The starting design is an 86-residue minibinder that lies against a bacterial putative gluconeogenesis factor, pairing one of its strands with a strand of the target. Any effect on binding described here is a computed prediction rather than a measurement, as is every structure.

Target sequence: MADLTAIVTVTDDGGSSGRLRREYRILPPGDIRNCMVALADDEALLSRLFQYRFPPAGKDLAGHSFGNLFLTALTHVTGDFTEAVRVSGKVLAIRGRIFPSTLANVTLEATLENGRRVRGETRISQSTARIRRIALVPRNVRPLAEALAAVAAADLIVLGPGSLYTSIIPNLLIPEMARAIARSKAPRVYIANLMTQPGETTGYTLADHVRAIQEHTPGRVLDWVVANHKVVSPAVARRYRRQGAQQVIVDLPALQKLGLRAILDNLIEEHGVIRHNSRRLARLLLEEFSSPRLN

Starting binder sequence: GKKRIFEYEVILNDGEEVREVELRFVVSAEERRIFVYRKNDDGEWEFIGSFTLEPDDDPDDDELVAKYLAALKQYTNPKLIDEREE

Here is the predicted structure of the unmutated complex.
């Protein structure tokens, strides 16, 4: 049995989360809500309620998630976002712990290869130009103390899965967090993206993803990549290509030059969309990186 | 557990230089994995990665390693130079 802690970025500025963040000056609750539902033991009514979105027919509630409204209200009632997350986790009977990476109000800013600067996760995700660098504004924020302690005590550190520049790198832009990961003796594992994301990572190989991570950290933060080697079906490949996305190429020699070792498995599920086979991925991580190595 | 070892000479083209390198594939039927090593300049085998076998892969299939080697696109022109069981 694993003791799981999820550390979640707080840079989301779109949709229900962005509206609540702007109107009520709270940390964006949406990524926290999604993580809670994923860790919940009770999948029946309560998890579905947390994911419920009000339809467009309503005016003021249209597009809001019930779970986001619940977290927002609970934050105001308790006066403490971390406490609201903890209490909400108890309500959903989640397994493990969830921490925001920071309590600071941060905005994501990208410098594009065309020289332009774009501020805000939503605007960055909609950009068509390639990203040269990404940064937090303000830059020198402190991590949540509990998140930092969890990293320091971890027997395994996993980065991802998630969007490279908007989910993975933002937590690494918190200097104390990056240093704690760099100093860790635990295996540090990057879960490779399956498909490129148009604009953000157009044409990136796996090594390009690793280089981007390393360019945004003050030290080495990765030891391993876990990646898919299964080629997607031609029909799925054509569908993604129409959207400007391609299967990420696993360039093992380039990874070796970057000092990483790879574990390659069939990690794809093709049920209309491409996603990681989460059970297989979880089993792989536990079997490969438990204290007794491989034997 | 019985392990089958396959050693290949391959051509590595990393975009800057083209050179011959040696790869070793260790097939573990018990673990259902193929461990991949590359010989360094000191003549020692360095572990570089592994594959987890698919449920229908047969560890005793003589073509199994060739299948997985083909997935490593930057290594071309494979030439089997040794095959043994330990």
């Amino acid at each position: 049995m694993a003791d799981l802690t999820a550390i979640v970025t707080v840079t989301d500025d779109g949709g229900s989360s962005g509206r609540l963040r702007r109107e009520y000056r709270i940390l964006p609750p949406g990524d926290i809500r999604n993580c809670m539902v994923a860790l919940a033991d009770d999948e029946a009514l309560l998890s579905r309620l947390f994911q419920y979105r009000f339809p467009p027919a309503g005016k003021d509630l249209a597009g809001h998630s019930f779970g986001n409204l619940f977290l927002t209200a609970l934050t105001h009632v308790t006066g403490d976002f971390t406490e609201a997350v903890r209490v909400s986790g108890k309500v959903l009977a989640i397994r493990g712990r969830i921490f925001p990476s920071t309590l600071a109000n941060v905005t994501l800013e990208a410098t594009l290869e065309n020289g332009r600067r774009v501020r805000g996760e939503t605007r960055i995700s909609q950009s068509t130009a390639r990203i040269r660098r990404i940064a937090l504004v303000p830059r020198n924020v402190r991590p949540l103390a509990e998140a930092l302690a969890a990293v320091a005590a971890a027997d395994l550190i996993v980065l991802g899965p998630g969007s490279l520049y908007t989910s993975i790198i933002p937590n690494l832009l918190i200097p104390e967090m990056a240093r704690a990961i760099a100093r860790s003796k635990a295996p540090r594992v990057y879960i490779a993206n399956l498909m490129t994301q148009p604009g953000e990572t157009t044409g990136y190989t796996l090594a390009d993803h690793v280089r981007a991570i390393q360019e945004h950290t003050p030290g080495r933060v990765l030891d391993w990549v876990v990646a898919n080697h299964k080629v997607v079906s031609p029909a799925v490949a054509r569908r993604y290509r129409r959207q400007g996305a391609q299967q990420v190429i696993v360039d093992l020699p380039a990874l070796q030059k970057l000092g990483l070792r790879a574990i390659l498995d069939n990690l794809i599920e093709e049920h209309g969309v491409i996603r990681h086979n989460s059970r297989r991925l979880a089993r792989l991580l536990l079997e490969e990186f438990s204290s007794p190595r491989l034997n | 557990g019985k392990k089958r070892i396959f050693e290949y000479e391959v051509i590595l083209n990393d975009g800057e230089e083209v050179r011959e390198v040696e790869l070793r594939f260790v097939v573990s039927a018990e673990e259902r994995r193929i461990f991949v090593y590359r010989k360094n300049d000191d003549g020692e085998w360095e572990f570089i990665g592994s594959f987890t076998l698919e449920p229908d892969d047969d560890p005793d299939d003589d073509e199994l390693v060739a299948k997985y080697l083909a997935a490593l696109k930057q290594y071309t022109n494979p030439k089997l130079i040794d095959e043994r069981e330990e």

On the binder's fourth strand, Ile48, Ser50 and Thr52 form backbone hydrogen bonds with the target segment from Ala262 to Leu264. Alongside them, binder Phe47 rests against target Trp224 and Arg261, while binder Phe51 and Tyr68 meet target His229. Binder Leu12, Leu72, Gln74 and Tyr75 gather around the start of a target helix at Leu252 and Pro253. Salt bridges join binder Asp14 to target Lys257 and binder Arg33 to target Glu288.

## Design 1: E31Y

E31Y leaves predicted binding about where it was. Binder Glu31 sits in a loop and makes no lasting contact with the target, and neither does the tyrosine. An aromatic ring has little to offer without a surface to lie against, so the starting design remains the current lead.

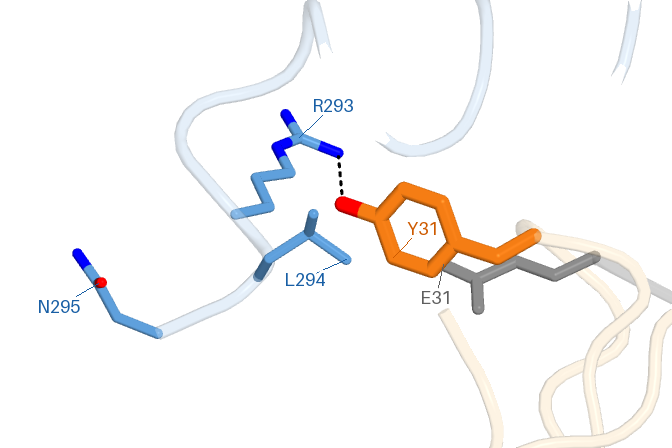
E31Y near target Arg293, Leu294 and Asn295, with the old side chain in gray, the new one in orange and the target's residues in blue. Dashes in these pictures mark polar contacts in a single prediction; only those that persist from model to model count as bonds in the text.

## Design 2: Q74L

Q74L gives a poorer predicted binder. Gln74, in a binder loop, lies against target Asp251 and Pro253, whereas the leucine variant cannot be placed reliably on the target. A polar amide may suit the neighborhood of an aspartate better than a hydrocarbon does, but there are no dependable new contacts to check that against.

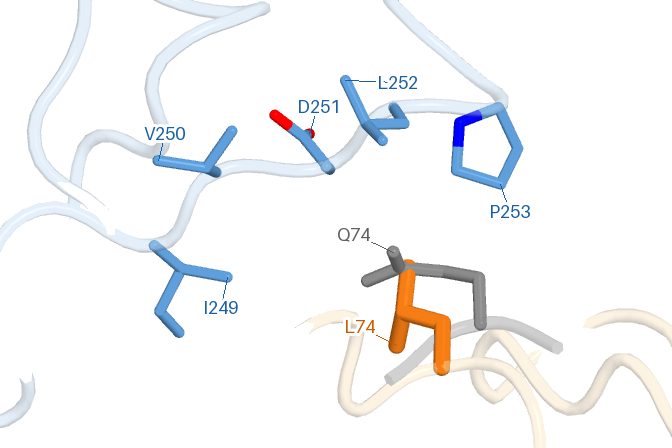
Q74L beside the target stretch from Ile249 to Pro253.

## Design 3: S50L

S50L is predicted to stabilize the complex greatly. On the binder's fourth strand, leucine keeps the serine's backbone hydrogen bonds to target Ala262 and Leu264 and adds side-chain contact with target Ile263. Nearby, binder Thr52 gains a hydrogen bond to target Asp265.

Strand pairing depends on the backbone, which leaves the side chain free to do a second job. Here the likely benefit is that leucine covers a hydrophobic neighbor that serine is too small and polar to cover. This design becomes the current lead.

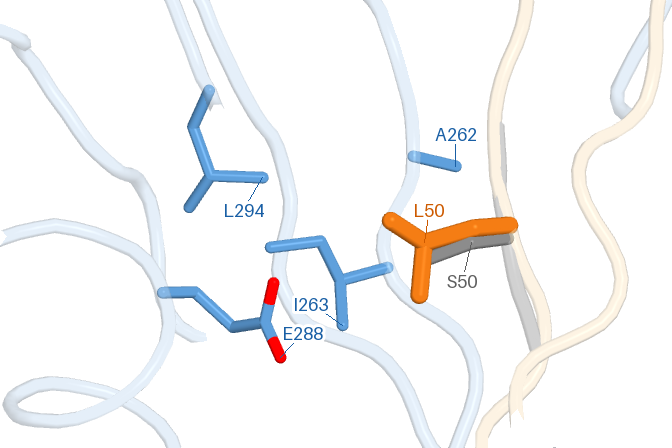
S50L with target Ala262, Ile263, Glu288 and Leu294.

## Design 4: Q74V

Added to the S50L lead, Q74V is predicted to diminish binding. Valine touches target Asp251 and Pro253 just as the loop glutamine does, so the contact partners alone do not explain the drop. Losing the polar amide is a possible cause, and one shared with Q74L. Gln74 stays.

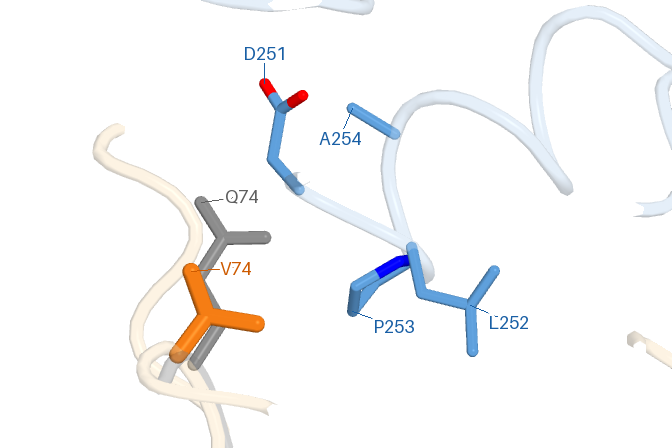
Q74V next to target Asp251, Leu252, Pro253 and Ala254.

## Design 5: F47L

With F47L, the predicted stability of the complex is essentially unchanged. Phe47, on the binder's fourth strand, contacts target Trp224 and Arg261. Leucine gives up the tryptophan but stays against the arginine and forms a backbone hydrogen bond with it. The loss and gain may roughly cancel, and the current lead keeps its phenylalanine.

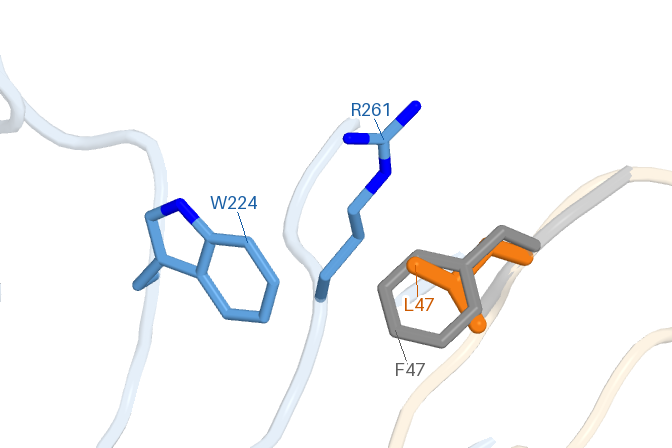
F47L alongside target Trp224 and Arg261.

## Design 6: G49D

G49D is predicted to destabilize the complex severely. Binder Gly49 lies in the middle of the pairing strand and only grazes target Ala262. With aspartate there, no trustworthy bound arrangement emerges. Glycine's lack of a side chain may be what lets the two proteins come close, in which case its sparse contacts understate its importance. The substitution is dropped.

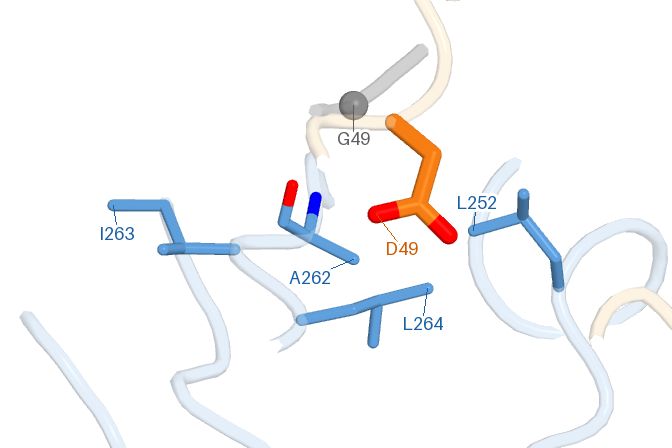
The G49D variant laid onto the earlier design's pose, with target Leu252, Ala262, Ile263 and Leu264.

## Design 7: G49Y

G49Y makes a far poorer predicted binder than the current lead. Once again, glycine's light touch on target Ala262 gives way to a complex whose geometry is uncertain. Since a small charged residue and a large neutral one both fare badly, crowding or a need for glycine's backbone freedom is a more plausible cause than charge alone. Gly49 is retained.

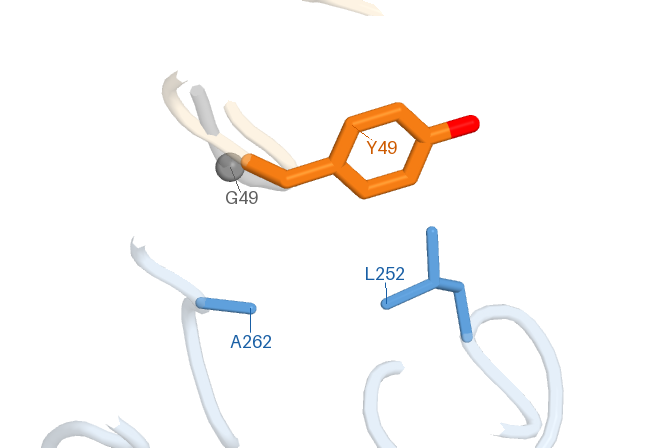
G49Y with target Leu252 and Ala262.

## Design 8: E46Y

E46Y has no clear effect on predicted binding. Glu46, on the binder's fourth strand, only brushes target Gln256, while tyrosine lies against that residue and hydrogen-bonds to it. The added contact may bring little because a glutamine at the surface can bond to water just as readily. The current lead is unchanged.

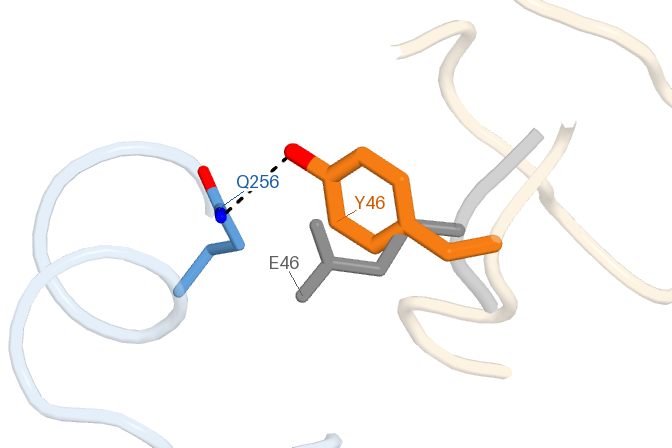
E46Y beside target Gln256.

## Design 9: E16P

The E16P design is neither a better nor a poorer predicted binder. Binder Glu16 has marginal contact with target Lys257, and proline has no consistent partner on the target. This loop apparently tolerates both a stiffer backbone and the loss of a charge, but the substitution is not carried forward.

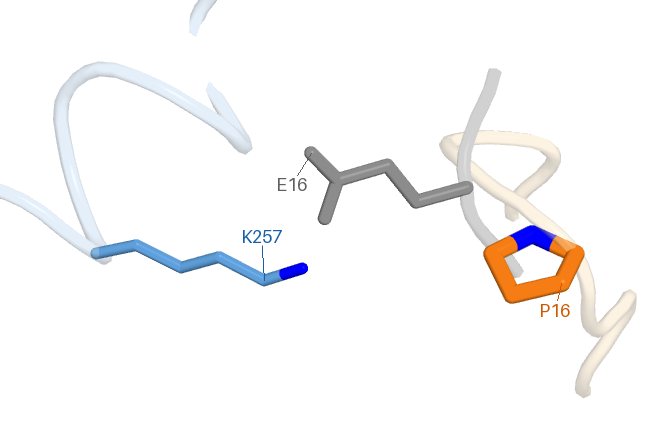
E16P near target Lys257.

## Design 10: F51V

F51V is predicted to destabilize the complex. From the pairing strand, binder Phe51 reaches both target His229 and Leu264, whereas valine reaches only Leu264. Valine is generally comfortable in a strand, but that seems not to make up for losing a ring long enough to meet the histidine. The current lead keeps Phe51.

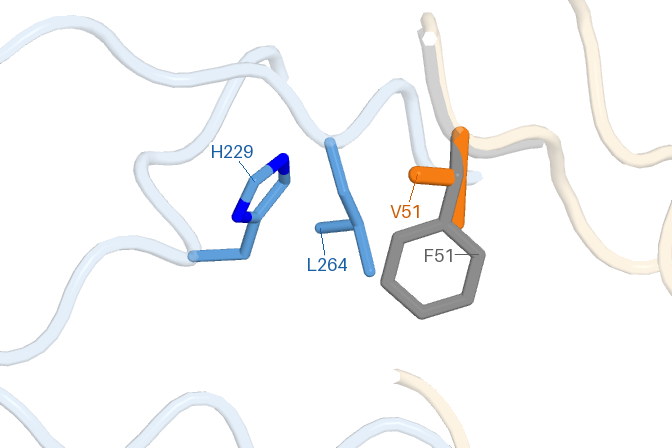
F51V with target His229 and Leu264.

## Design 11: L12E

L12E is predicted to boost binding by a wide margin. On the binder's first strand, leucine and glutamate both rest against target Pro253. The new contacts appear elsewhere: binder Asp14 settles against target Pro253 and Lys257, and binder Tyr75 against target Leu252.

One reading is that glutamate's methylene groups preserve the proline contact while its charged tip is better suited to the surroundings, letting nearby loops sit closer to the target helix. The contacts do not establish that mechanism. The current lead now carries S50L and L12E.

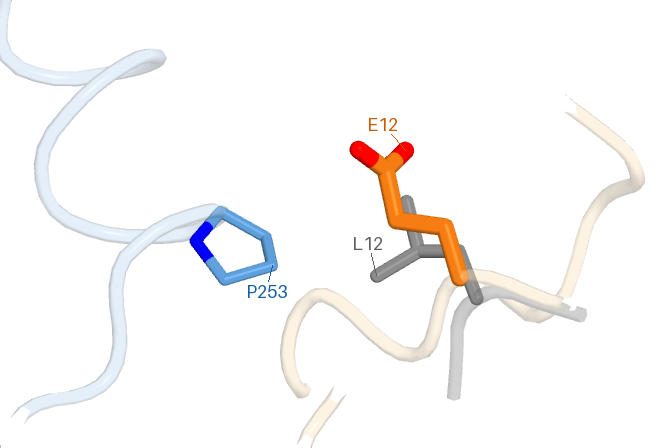
L12E against target Pro253.

## Design 12: E54N

Predicted binding holds level with E54N. In its binder loop, Glu54 skims target His229 and Asn266, and asparagine keeps only a faint contact with Asn266. A salt bridge also appears between binder Glu31 and target Arg293, with no evident net benefit. The charge at position 54 seems to matter little, and Glu54 stays.

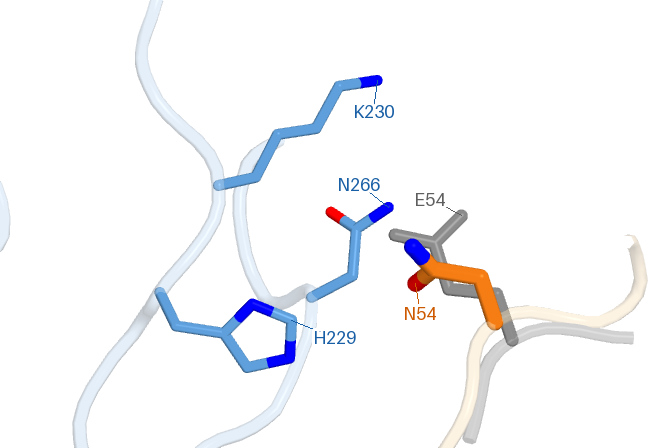
E54N near target His229, Lys230 and Asn266.

## Design 13: I48V

I48V yields a predicted binder on a par with the current lead. Binder Ile48 touches target Leu252 and Gln256 and pairs through its backbone with target Ala262. Valine, one carbon smaller, loses Leu252 but keeps the rest. Both are beta-branched residues that favor strands, which may explain why the trim is tolerated. It is not adopted.

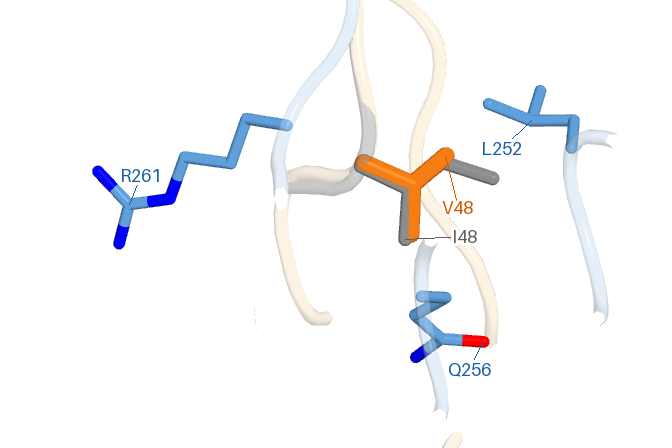
I48V with target Leu252, Gln256 and Arg261.

## Design 14: L72F

L72F is predicted neither to stabilize nor to destabilize the complex appreciably. The binder's loop leucine contacts target Leu252, and phenylalanine extends that reach to target Val250 and Leu264. The contacts do not show why this broader hydrophobic coverage brings no gain. Leu72 remains in the current lead.

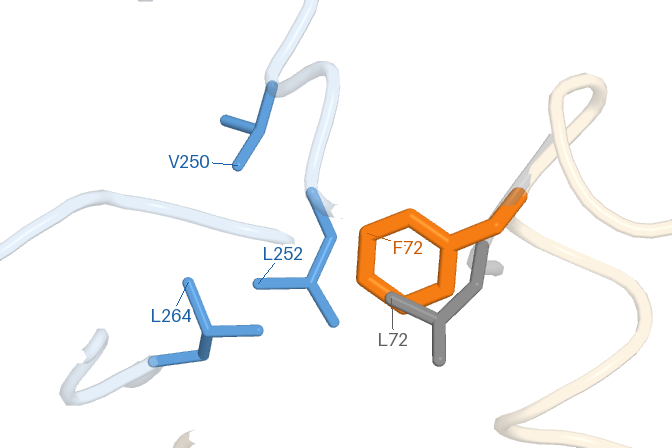
L72F among target Val250, Leu252 and Leu264.

## Design 15: T52V

T52V produces a better predicted binder. On the pairing strand, valine preserves threonine's backbone hydrogen bonding with target Leu264 and its contact with target Asp265, but gives up the hydrogen bond to that aspartate.

The two side chains have nearly the same shape, with a methyl replacing a hydroxyl. Perhaps the hydroxyl's bond does not repay the cost of shedding water, so a nonpolar group fits more cheaply. T52V joins S50L and L12E in the current lead.

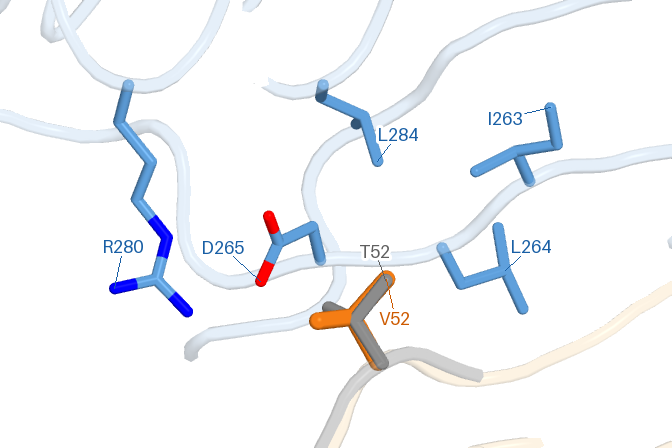
T52V with target Ile263, Leu264, Asp265, Arg280 and Leu284.

## Design 16: Q74P

Q74P is predicted to diminish binding. Proline retains the glutamine's contacts with target Asp251 and Pro253, but neighboring binder Tyr75 loses touch with target Leu252. Proline's constrained backbone may shift the loop. Because leucine and valine also fall short here, the common cause is more likely the loss of glutamine's flexible, polar side chain, which the current lead keeps.

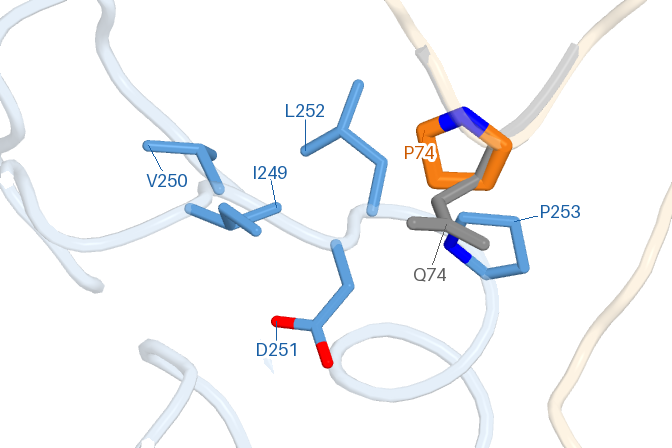
Q74P beside target Ile249, Val250, Asp251, Leu252 and Pro253.

## Design 17: L50M

L50M makes little difference to predicted binding. Methionine maintains the binder's backbone bonds to target Ala262 and Leu264, still covers target Ile263 and also reaches target Glu288. The similar result supports the idea that hydrophobic contact with Ile263 is what counts, and that either side chain can supply it. Leu50 is kept.

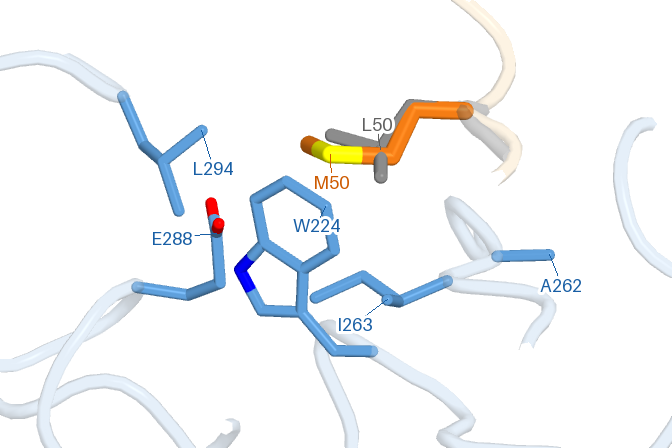
L50M with target Trp224, Ala262, Ile263, Glu288 and Leu294.

## The best design and what the target favors

The best design of the series combines L12E, S50L and T52V. It is a far better predicted binder than the start, and its interface is modelled with confidence.

Its sequence: GKKRIFEYEVIENDGEEVREVELRFVVSAEERRIFVYRKNDDGEWEFIGLFVLEPDDDPDDDELVAKYLAALKQYTNPKLIDEREE

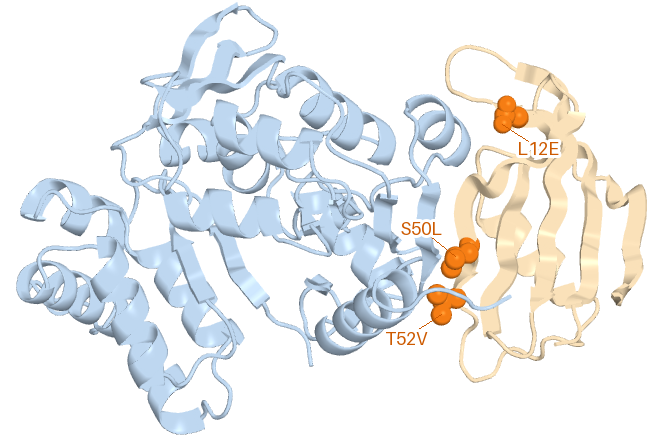
The whole final complex, with the target in pale blue, the binder in pale orange and the side chains that differ from the start as orange spheres.

The predictions favor a binder built around strand pairing, with the backbone at positions 48, 50 and 52 bonded to target Ala262 and Leu264. Along that binder strand, they favor isoleucine or valine at 48, glycine at 49, and leucine or methionine at 50 to cover target Ile263. Phenylalanine at 51 spans target His229 and Leu264, and valine is preferred to threonine at 52.

Around target Pro253, the preference turns to polar side chains, with glutamate at binder position 12 and glutamine at 74. In the modelled complex they are supported by binder Asp14, which pairs with target Lys257, and binder Tyr75, which lies over target Leu252 and Pro253. The substitutions tried at binder positions 16, 31, 46, 47, 54 and 72 hardly move predicted binding, even when they add contacts.

The changes to avoid in the binder, on these predictions, are adding a side chain at 49, shrinking Phe51 to valine, and replacing Gln74 with a nonpolar residue.